# An antibody Fv against a GST N-terminal domain

The target was a GST N-terminal domain-containing protein from an unclassified Candidatus Omnitrophota bacterium.

Target sequence: MLELFHFEDCPYCQKVRRKLEALDVSYLSHPSPGGSIKREFLNRFMPDLQFPLLVDVEKNIFMFESDDICNYLEKTYAKSK

Starting Fv: VH: EVKLVESEGGLVQPGSSMKFSCTASGFAIRLHEMAWVRQVPGKGLEWVANIDQDGAFIDYLDSLKSRFIISRDNAKNILYLQMSSLKSEDTATYYCARMGSDTKRDYWGQGTTLTVSS VL: DIVMTQSQKFMSTSVGDRVSVTCKASQNVYEFVAWYQQKPGQSPKALIYSATKRFSGVPDRFTGSGSGTDFTLTINNVQSEDLAYFCQQSASPPYTFGGGTKLEIK

The predicted pose of the binder on its target:
Amino acid sequence: MLELFHFEDCPYCQKVRRKLEALDVSYLSHPSPGGSIKREFLNRFMPDLQFPLLVDVEKNIFMFESDDICNYLEKTYAKSK
Amino acid sequence: EVKLVESEGGLVQPGSSMKFSCTASGFAIRLHEMAWVRQVPGKGLEWVANIDQDGAFIDYLDSLKSRFIISRDNAKNILYLQMSSLKSEDTATYYCARMGSDTKRDYWGQGTTLTVSS
Amino acid sequence: DIVMTQSQKFMSTSVGDRVSVTCKASQNVYEFVAWYQQKPGQSPKALIYSATKRFSGVPDRFTGSGSGTDFTLTINNVQSEDLAYFCQQSASPPYTFGGGTKLEIK
């Protein structure tokens, strides 16, 4: 299961959302705008929290940086070689 | 080493067309969004256009979108800017740039100068 | 297009001073502002991203602040050099720049 922590107005998050759409990949959306409970919770454990944050539970992957996330998604979930 | 090298600029007359190319080395442009930025004498920096990795999303400064076309050839590792109906206000130094993202810095070429004068 | 305004085009200052360069966006850009430094004869170099964060290698005498529409680059311990500073919004393309602020250092 892919999970994405993001917020609507984040241009880096938009890059990842566009990649997921182009790859036709489903994911669990975690809207995490400033002041949200999700962001406050994550900040307690992650002093260097960034958005977007991708979690790939099945692959035990946890990553920041929208370009790296997009490259990971393309490599891992693009159909046919 | 990352490098971006713009093609030779020049002096042209109003109404002319010109095409800049930008050759990248040390990285693959297919993995990055790319841009053209210009610096107008006495005014400063203007964002001209940007293009995503596969060319699906392109944005232009509104005043330029009818005359300027950004494109890319990922196989040749080249970024292009096609300029038509050139005006004196298009006189500027044009920079090719690899766009930064998140925590990553952008990279700019040395720039190439276009002068549009009668 | 979002307009970025740097109301002061020139600022006089002295070596060792603290200077604040301001930038105002025509609409909410959240924290998505970068600051650039340009030296004569060189291409611009990014110093600050996300309004407050320094790129690697940028001295801590450069501090960014603000959010929404009002942003400031604070330069502590100004050093001898005639330099220009530009803000840029990165919230929505086209990613427009401010008009620039040039420091005139005595």
């Amino acid at each position: 299961m892919l999970e994405l922590f993001h917020f609507e107005d984040c241009p880096y998050c938009q890059k990842v959302r566009r990649k997921l759409e182009a790859l036709d990949v489903s994911y669990l959306s975690h809207p995490s705008p400033g002041g949200s409970i999700k962001r406050e919770f994550l900040n307690r454990f992650m002093p260097d929290l960034q958005f977007p944050l991708l979690v790939d539970v099945e692959k035990n992957i946890f990553m920041f940086e929208s370009d790296d996330i997009c490259n990971y998604l393309e490599k891992t979930y693009a159909k046919s070689k | 080493e990352v490098k971006l090298v713009e093609s030779e600029g020049g002096l042209v007359q109003p109404g002319s067309s010109m095409k800049f190319s930008c050759t990248a080395s040390g990285f693959a442009i297919r993995l990055h969004e790319m841009a053209w930025v210009r610096q107008v004498p006495g005014k400063g920096l203007e964002w001209v256009a940007n293009i995503d990795q596969d060319g699906a999303f392109i944005d232009y400064l509104d005043s330029l979108k009818s005359r300027f076309i950004i494109s890319r050839d990922n196989a040749k590792n080249i970024l292009y800017l096609q300029m038509s109906s050139l005006k004196s206000e298009d006189t500027a130094t044009y920079y090719c740039a690899r766009m930064g993202s998140d925590t990553k810095r952008d990279y700019w070429g040395q720039g190439t100068t276009l002068t549009v004068s009668s | 297009d979002i307009v970025m305004t740097q109301s002061q085009k020139f600022m006089s200052t002295s070596v060792g001073d603290r200077v604040s360069v301001t930038c105002k966006a025509s609409q909410n850009v959240y924290e998505f502002v970068a600051w650039y430094q340009q030296k004569p004869g060189q291409s611009p170099k990014a110093l600050i991203y996300s309004a407050t964060k320094r790129f690697s290698g940028v001295p801590d005498r450069f501090t960014g602040s603000g959010s929404g529409t009002d942003f400031t680059l604070t330069i502590n311990n100004v050093q001898s050099e005639d330099l220009a500073y530009f803000c840029q919004q990165s919230a929505s393309p086209p990613y427009t720049f401010g008009g620039g602020t040039k420091l005139e250092i005595k």

The site ran from a largely hydrophobic patch (Phe7, Cys10, Pro11, Tyr12) to basic Lys15 and Arg18 and a mostly acidic stretch from Glu65 to Asp68. Binder residues are marked VH or VL, unmarked residues are the target's, and numbering is sequential along each chain. Every structure and outcome here came from a prediction model, not an experiment.

## The Asp9 loop and the helical face

VL Ala91→His, in CDR-L3, gave an interface predicted to be better than the starting one. Alanine had only grazed Pro11, whereas histidine reached far enough to hydrogen-bond to the Asp9 backbone. This mutant became the working design.

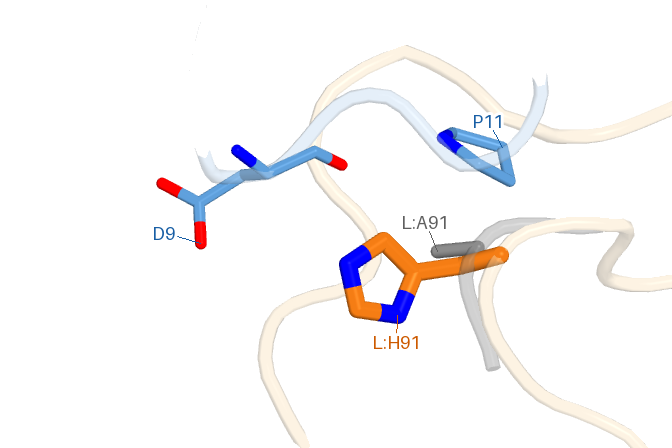
VL Ala91→His near Asp9 and Pro11, with the old side chain gray, the new one orange and target residues blue. Dashes in these pictures mark polar contacts in a single prediction; only those that persist from model to model count as bonds in the text.

The model estimated that VH His32→Ile + VH Phe57→Tyr + VH Ser101→Met boosted binding. VH Ile32 brushed Asp67, and VH Tyr57 kept the aromatic packing against Arg18. VH Met101, in CDR-H3, exchanged serine's hydrogen bonds to Lys15 and Ser66 for a backbone bond to Tyr12, while VH Glu33 and VH Gln53 gained bonds to Asp67. All three mutations were carried forward.

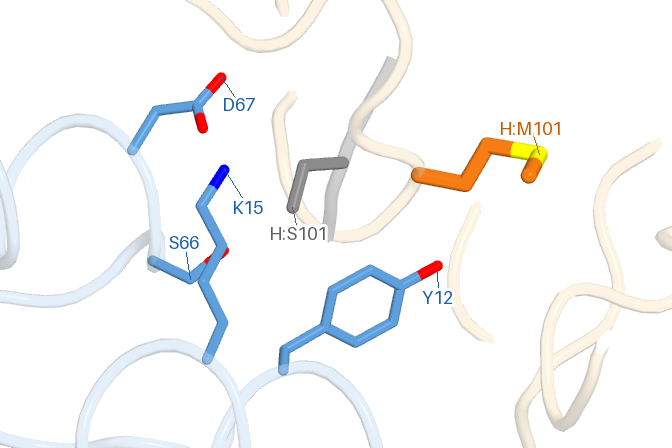
VH Ser101→Met among Tyr12, Lys15, Ser66 and Asp67.

## Around Tyr12 and Gln50

VH Asp102→Thr + VL Phe32→Val + VL Lys53→Leu was predicted to associate far less readily than the working design. No reliable pose emerged. The original residues had respectively bonded to Ser66, covered the hydrophobic patch and held the Leu49–Gln50 loop, so any of them could have mattered.

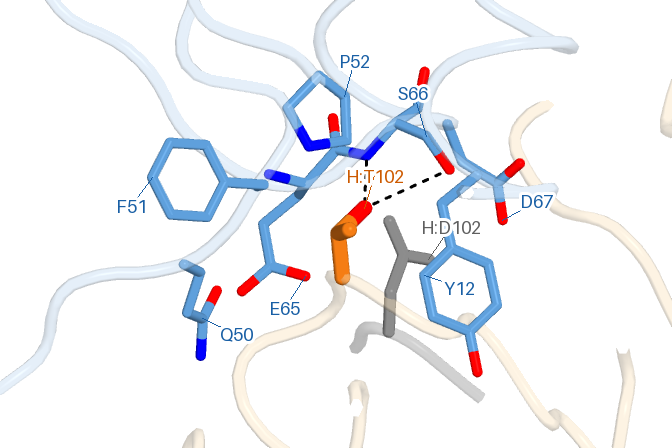
VH Asp102→Thr near Tyr12, Gln50, Glu65 and Ser66.

With VL Phe32→Pro alone, the predicted interface was much worse, and the model could not place the Fv confidently. The CDR-L1 phenylalanine had lain against Phe7, Cys10, Pro11 and Tyr12. Proline presumably could not cover that surface, and may also have distorted the loop.

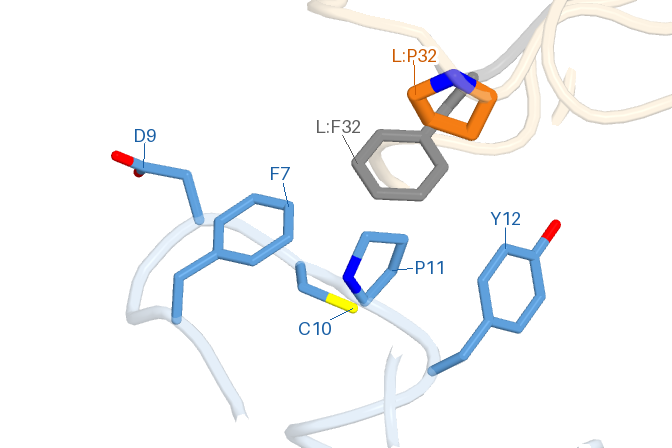
VL Phe32→Pro, laid onto the earlier pose, beside Phe7, Cys10, Pro11 and Tyr12.

VL Lys53→Val, in CDR-L2, sharply diminished estimated binding. Lysine had packed along Gln50 and hydrogen-bonded to the Leu49 backbone, while valine made no lasting contact. The salt bridge from VL Glu31 to Arg39 also went. Reach and a hydrogen-bond donor both seemed useful here.

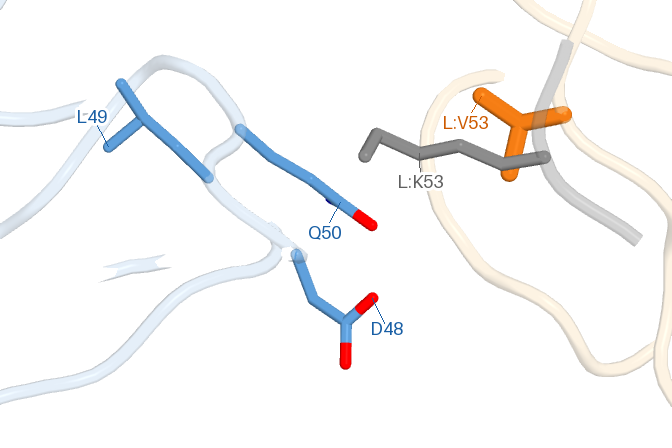
VL Lys53→Val beside Asp48, Leu49 and Gln50.

The VL Ser90→Tyr mutant was expected to associate far less readily, and had no dependable pose. The small CDR-L3 serine had hydrogen-bonded to Tyr12, probably in a space too tight for a ring.

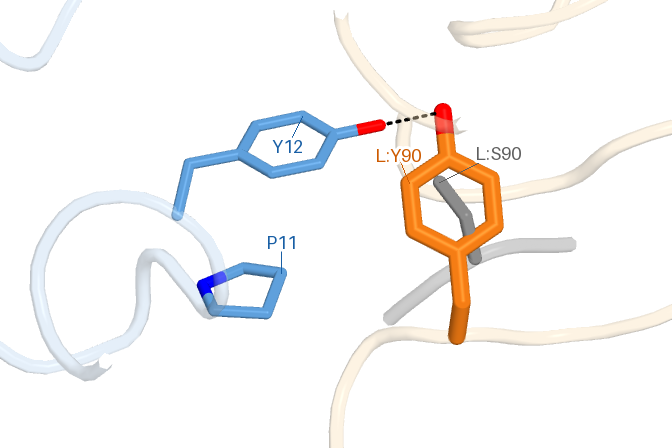
VL Ser90→Tyr beside Pro11 and Tyr12.

## The heavy-chain loops along Ser66, Asp67 and Asn71

Reverting with VH Met101→Ser left a predicted interface much worse than the working design's. Serine recovered its bonds to Lys15 and Ser66, but VH Glu33 and VH Gln53 lost bonds to Asp67, and VH Asp102 sat close to the like-charged Glu65. This isolated a contribution from methionine, whose bulk perhaps seated the neighboring loops better.

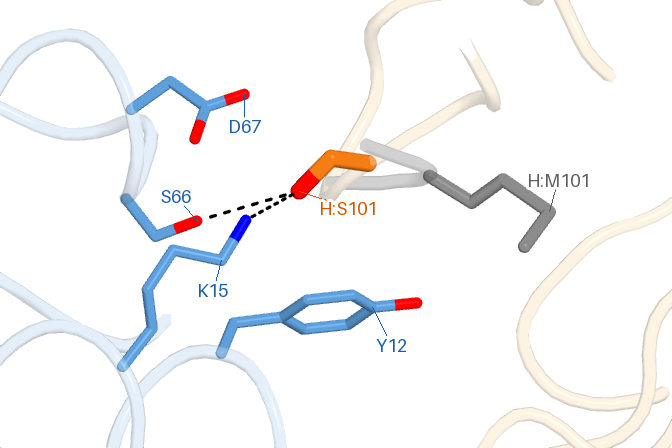
VH Met101→Ser among Tyr12, Lys15, Ser66 and Asp67.

The model estimated that VH Ile32→Leu + VH Asp102→Ala + VL Ser90→Ile greatly weakened binding. Leucine packed against Asp67, but alanine gave up the hydrogen bonds to Ser66 and Gln50, and isoleucine the one to Tyr12. The salt bridge from VH Arg98 to Asp67 broke too. Light nonpolar contact apparently made a poor substitute for these bonds.

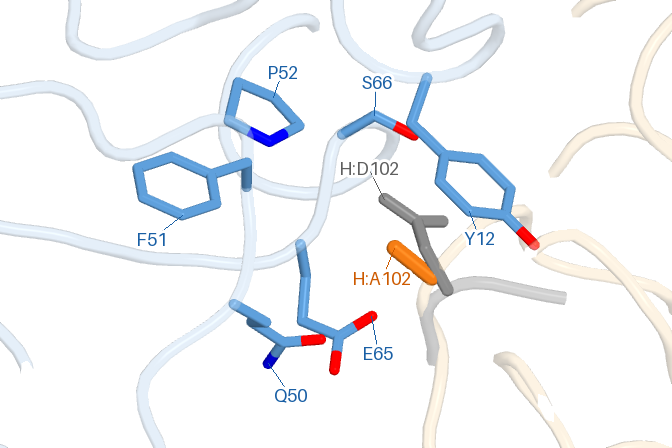
VH Asp102→Ala near Tyr12, Gln50, Glu65 and Ser66.

VH Leu31→Gly + VH Tyr57→Phe + VH Asp102→Tyr was predicted to associate much less readily, with no trustworthy pose. Glycine removed a side chain that had rested on Asn71, phenylalanine dropped a hydroxyl near Arg18, and tyrosine put a large ring where aspartate had bonded to Ser66. Their effects could not be separated.

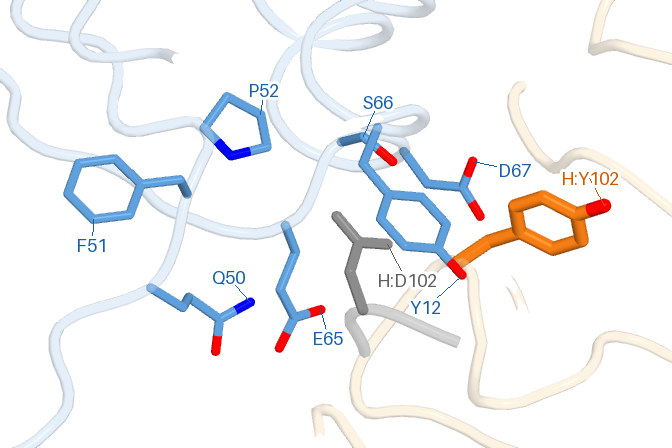
VH Asp102→Tyr, laid onto the earlier pose, near Tyr12, Gln50, Glu65 and Ser66.

For VH Leu31→Phe + VH Ile32→Ser + VL Tyr30→Asp, the computed interface was far worse. Phenylalanine preserved the Asn71 contacts, and serine, like isoleucine, only skimmed Asp67. VL Asp30, however, lost tyrosine's hydrogen bond and packing with Asp9 and brought acid near acid, a plausible part of the penalty.

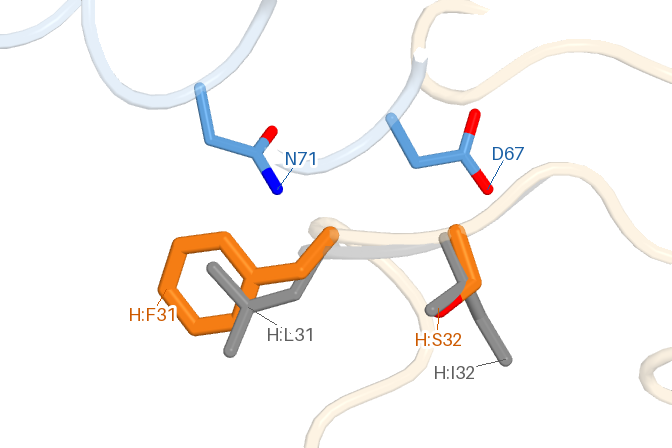
VH Leu31→Phe and VH Ile32→Ser beside Asp67 and Asn71.

VH Leu31→Glu, in CDR-H1, left estimated binding about unchanged. Packing against Asn71 was lost but the backbone hydrogen bond stayed, suggesting that the main chain mattered more here. The working design kept leucine.

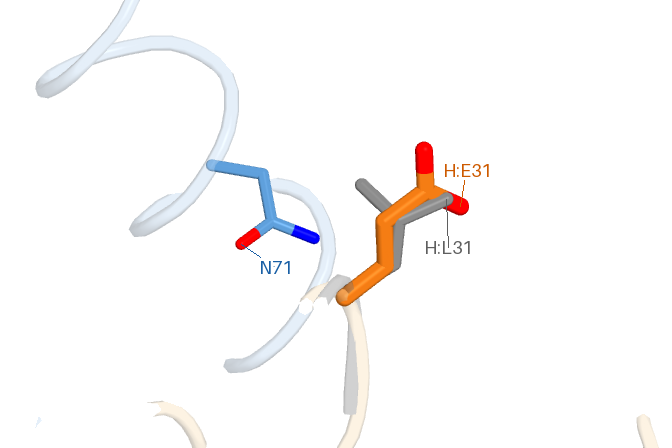
VH Leu31→Glu beside Asn71.

## The charged residues across the site

VH Ala28→Thr + VH Ile29→Leu + VL Tyr30→Lys + VL Phe55→Ala was predicted to associate more readily, and became the working design. Only VL Lys30 touched the target consistently, keeping tyrosine's packing on Asp9 and replacing its hydrogen bond with a salt bridge. VL His91 also gained packing and a hydrogen bond there. Charge pairing was an attractive explanation, although lysine was never tested alone.

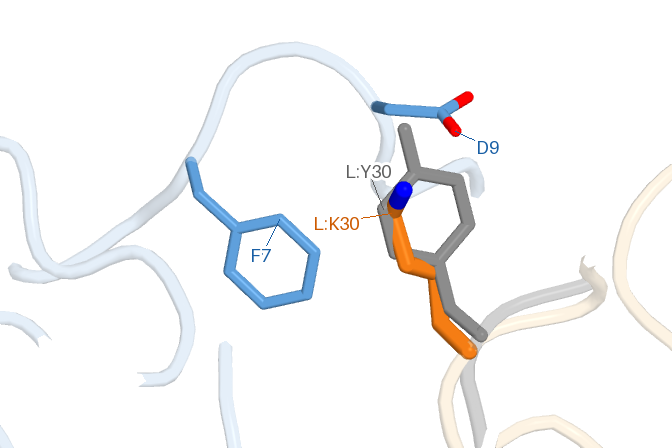
VL Tyr30→Lys beside Phe7 and Asp9.

With VH Tyr57→Met, in CDR-H2, the predicted interface was about equal to the working design's. Methionine touched Arg18 more lightly than the ring had, so close packing there seemed dispensable. Tyrosine was retained.

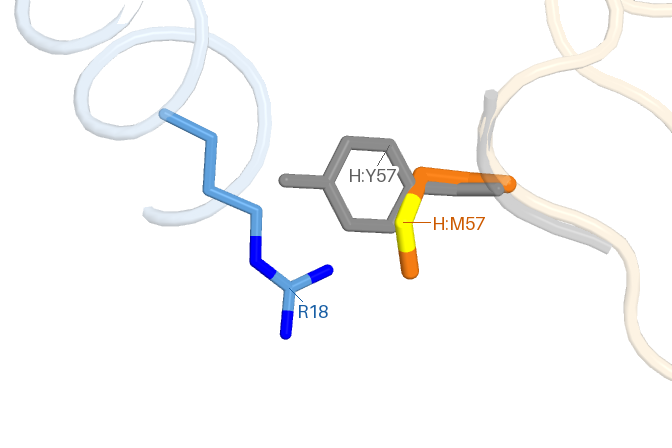
VH Tyr57→Met beside Arg18.

The model estimated that the reversion VH Ile32→His greatly diminished binding. Both residues scarcely met Asp67, so direct contact did not explain it. VH Arg98 lost its salt bridge to Asp67, suggesting that isoleucine helped indirectly by positioning its neighbors.

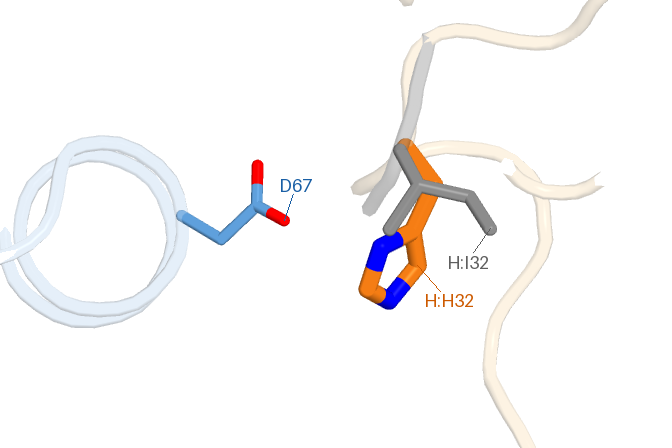
VH Ile32→His beside Asp67, with the old binder laid onto the new pose.

VH Tyr57→Met + VH Arg98→Leu + VH Lys104→Arg was expected to associate far less readily. Methionine packed against Arg18 and VH Arg104 formed salt bridges to Glu65 and Asp68, but VH Leu98 lost the one to Asp67. Since methionine alone had been neutral, suspicion fell on the CDR-H3 mutations, especially the loss of VH Arg98.

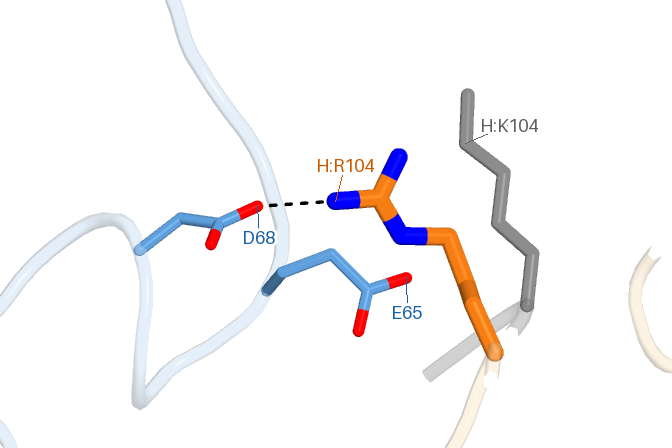
VH Lys104→Arg beside Glu65 and Asp68.

VH Leu31→His + VH Asp102→Ile + VL Ser90→Gln gave a much worse predicted interface and no convincing pose. VH position 31 had tolerated glutamate, so the likelier causes were the loss of aspartate's bonds to Ser66 and a larger residue crowding Tyr12.

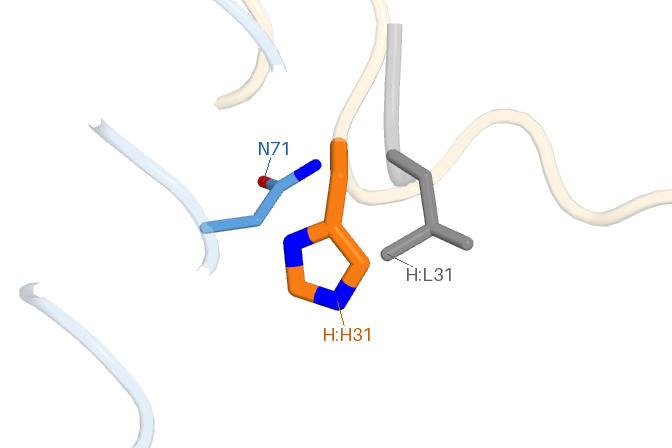
VH Leu31→His, laid onto the earlier pose, beside Asn71.

## What the target favors

The best design carried VH Thr28, Leu29, Ile32, Tyr57 and Met101 with VL Lys30, Ala55 and His91. Its modelled interface was confident and far better than the starting one.

Final Fv: VH: EVKLVESEGGLVQPGSSMKFSCTASGFTLRLIEMAWVRQVPGKGLEWVANIDQDGAYIDYLDSLKSRFIISRDNAKNILYLQMSSLKSEDTATYYCARMGMDTKRDYWGQGTTLTVSS VL: DIVMTQSQKFMSTSVGDRVSVTCKASQNVKEFVAWYQQKPGQSPKALIYSATKRASGVPDRFTGSGSGTDFTLTINNVQSEDLAYFCQQSHSPPYTFGGGTKLEIK

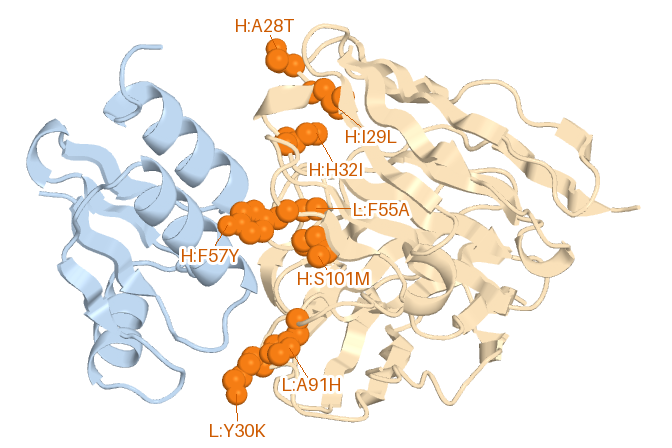
The final complex, with the target pale blue, the binder pale orange and side chains that differ from the start as orange spheres.

The predictions favored an interface centered on Tyr12, with an aromatic ring at VL 32 over the hydrophobic patch, a small polar serine at VL 90 and methionine at VH 101. Around it they favored polar partners: VL Lys30 and VL His91 for Asp9, a long donor at VL 53 for the Leu49 backbone, VH Asp102 for Ser66, and VH Arg98 for Asp67, apparently supported by VH Ile32. The cases for VL Lys30, VH Asp102 and VH Arg98 rested on combined mutants. VH 31 and VH 57 each tolerated a quite different side chain.

The predictions argued against bulk at VL 90, an acid facing Asp9, and shortening the side chains at VL 32 or VL 53. Extra hydrogen bonds or salt bridges did not help in mutants that also lost bonds to Asp67.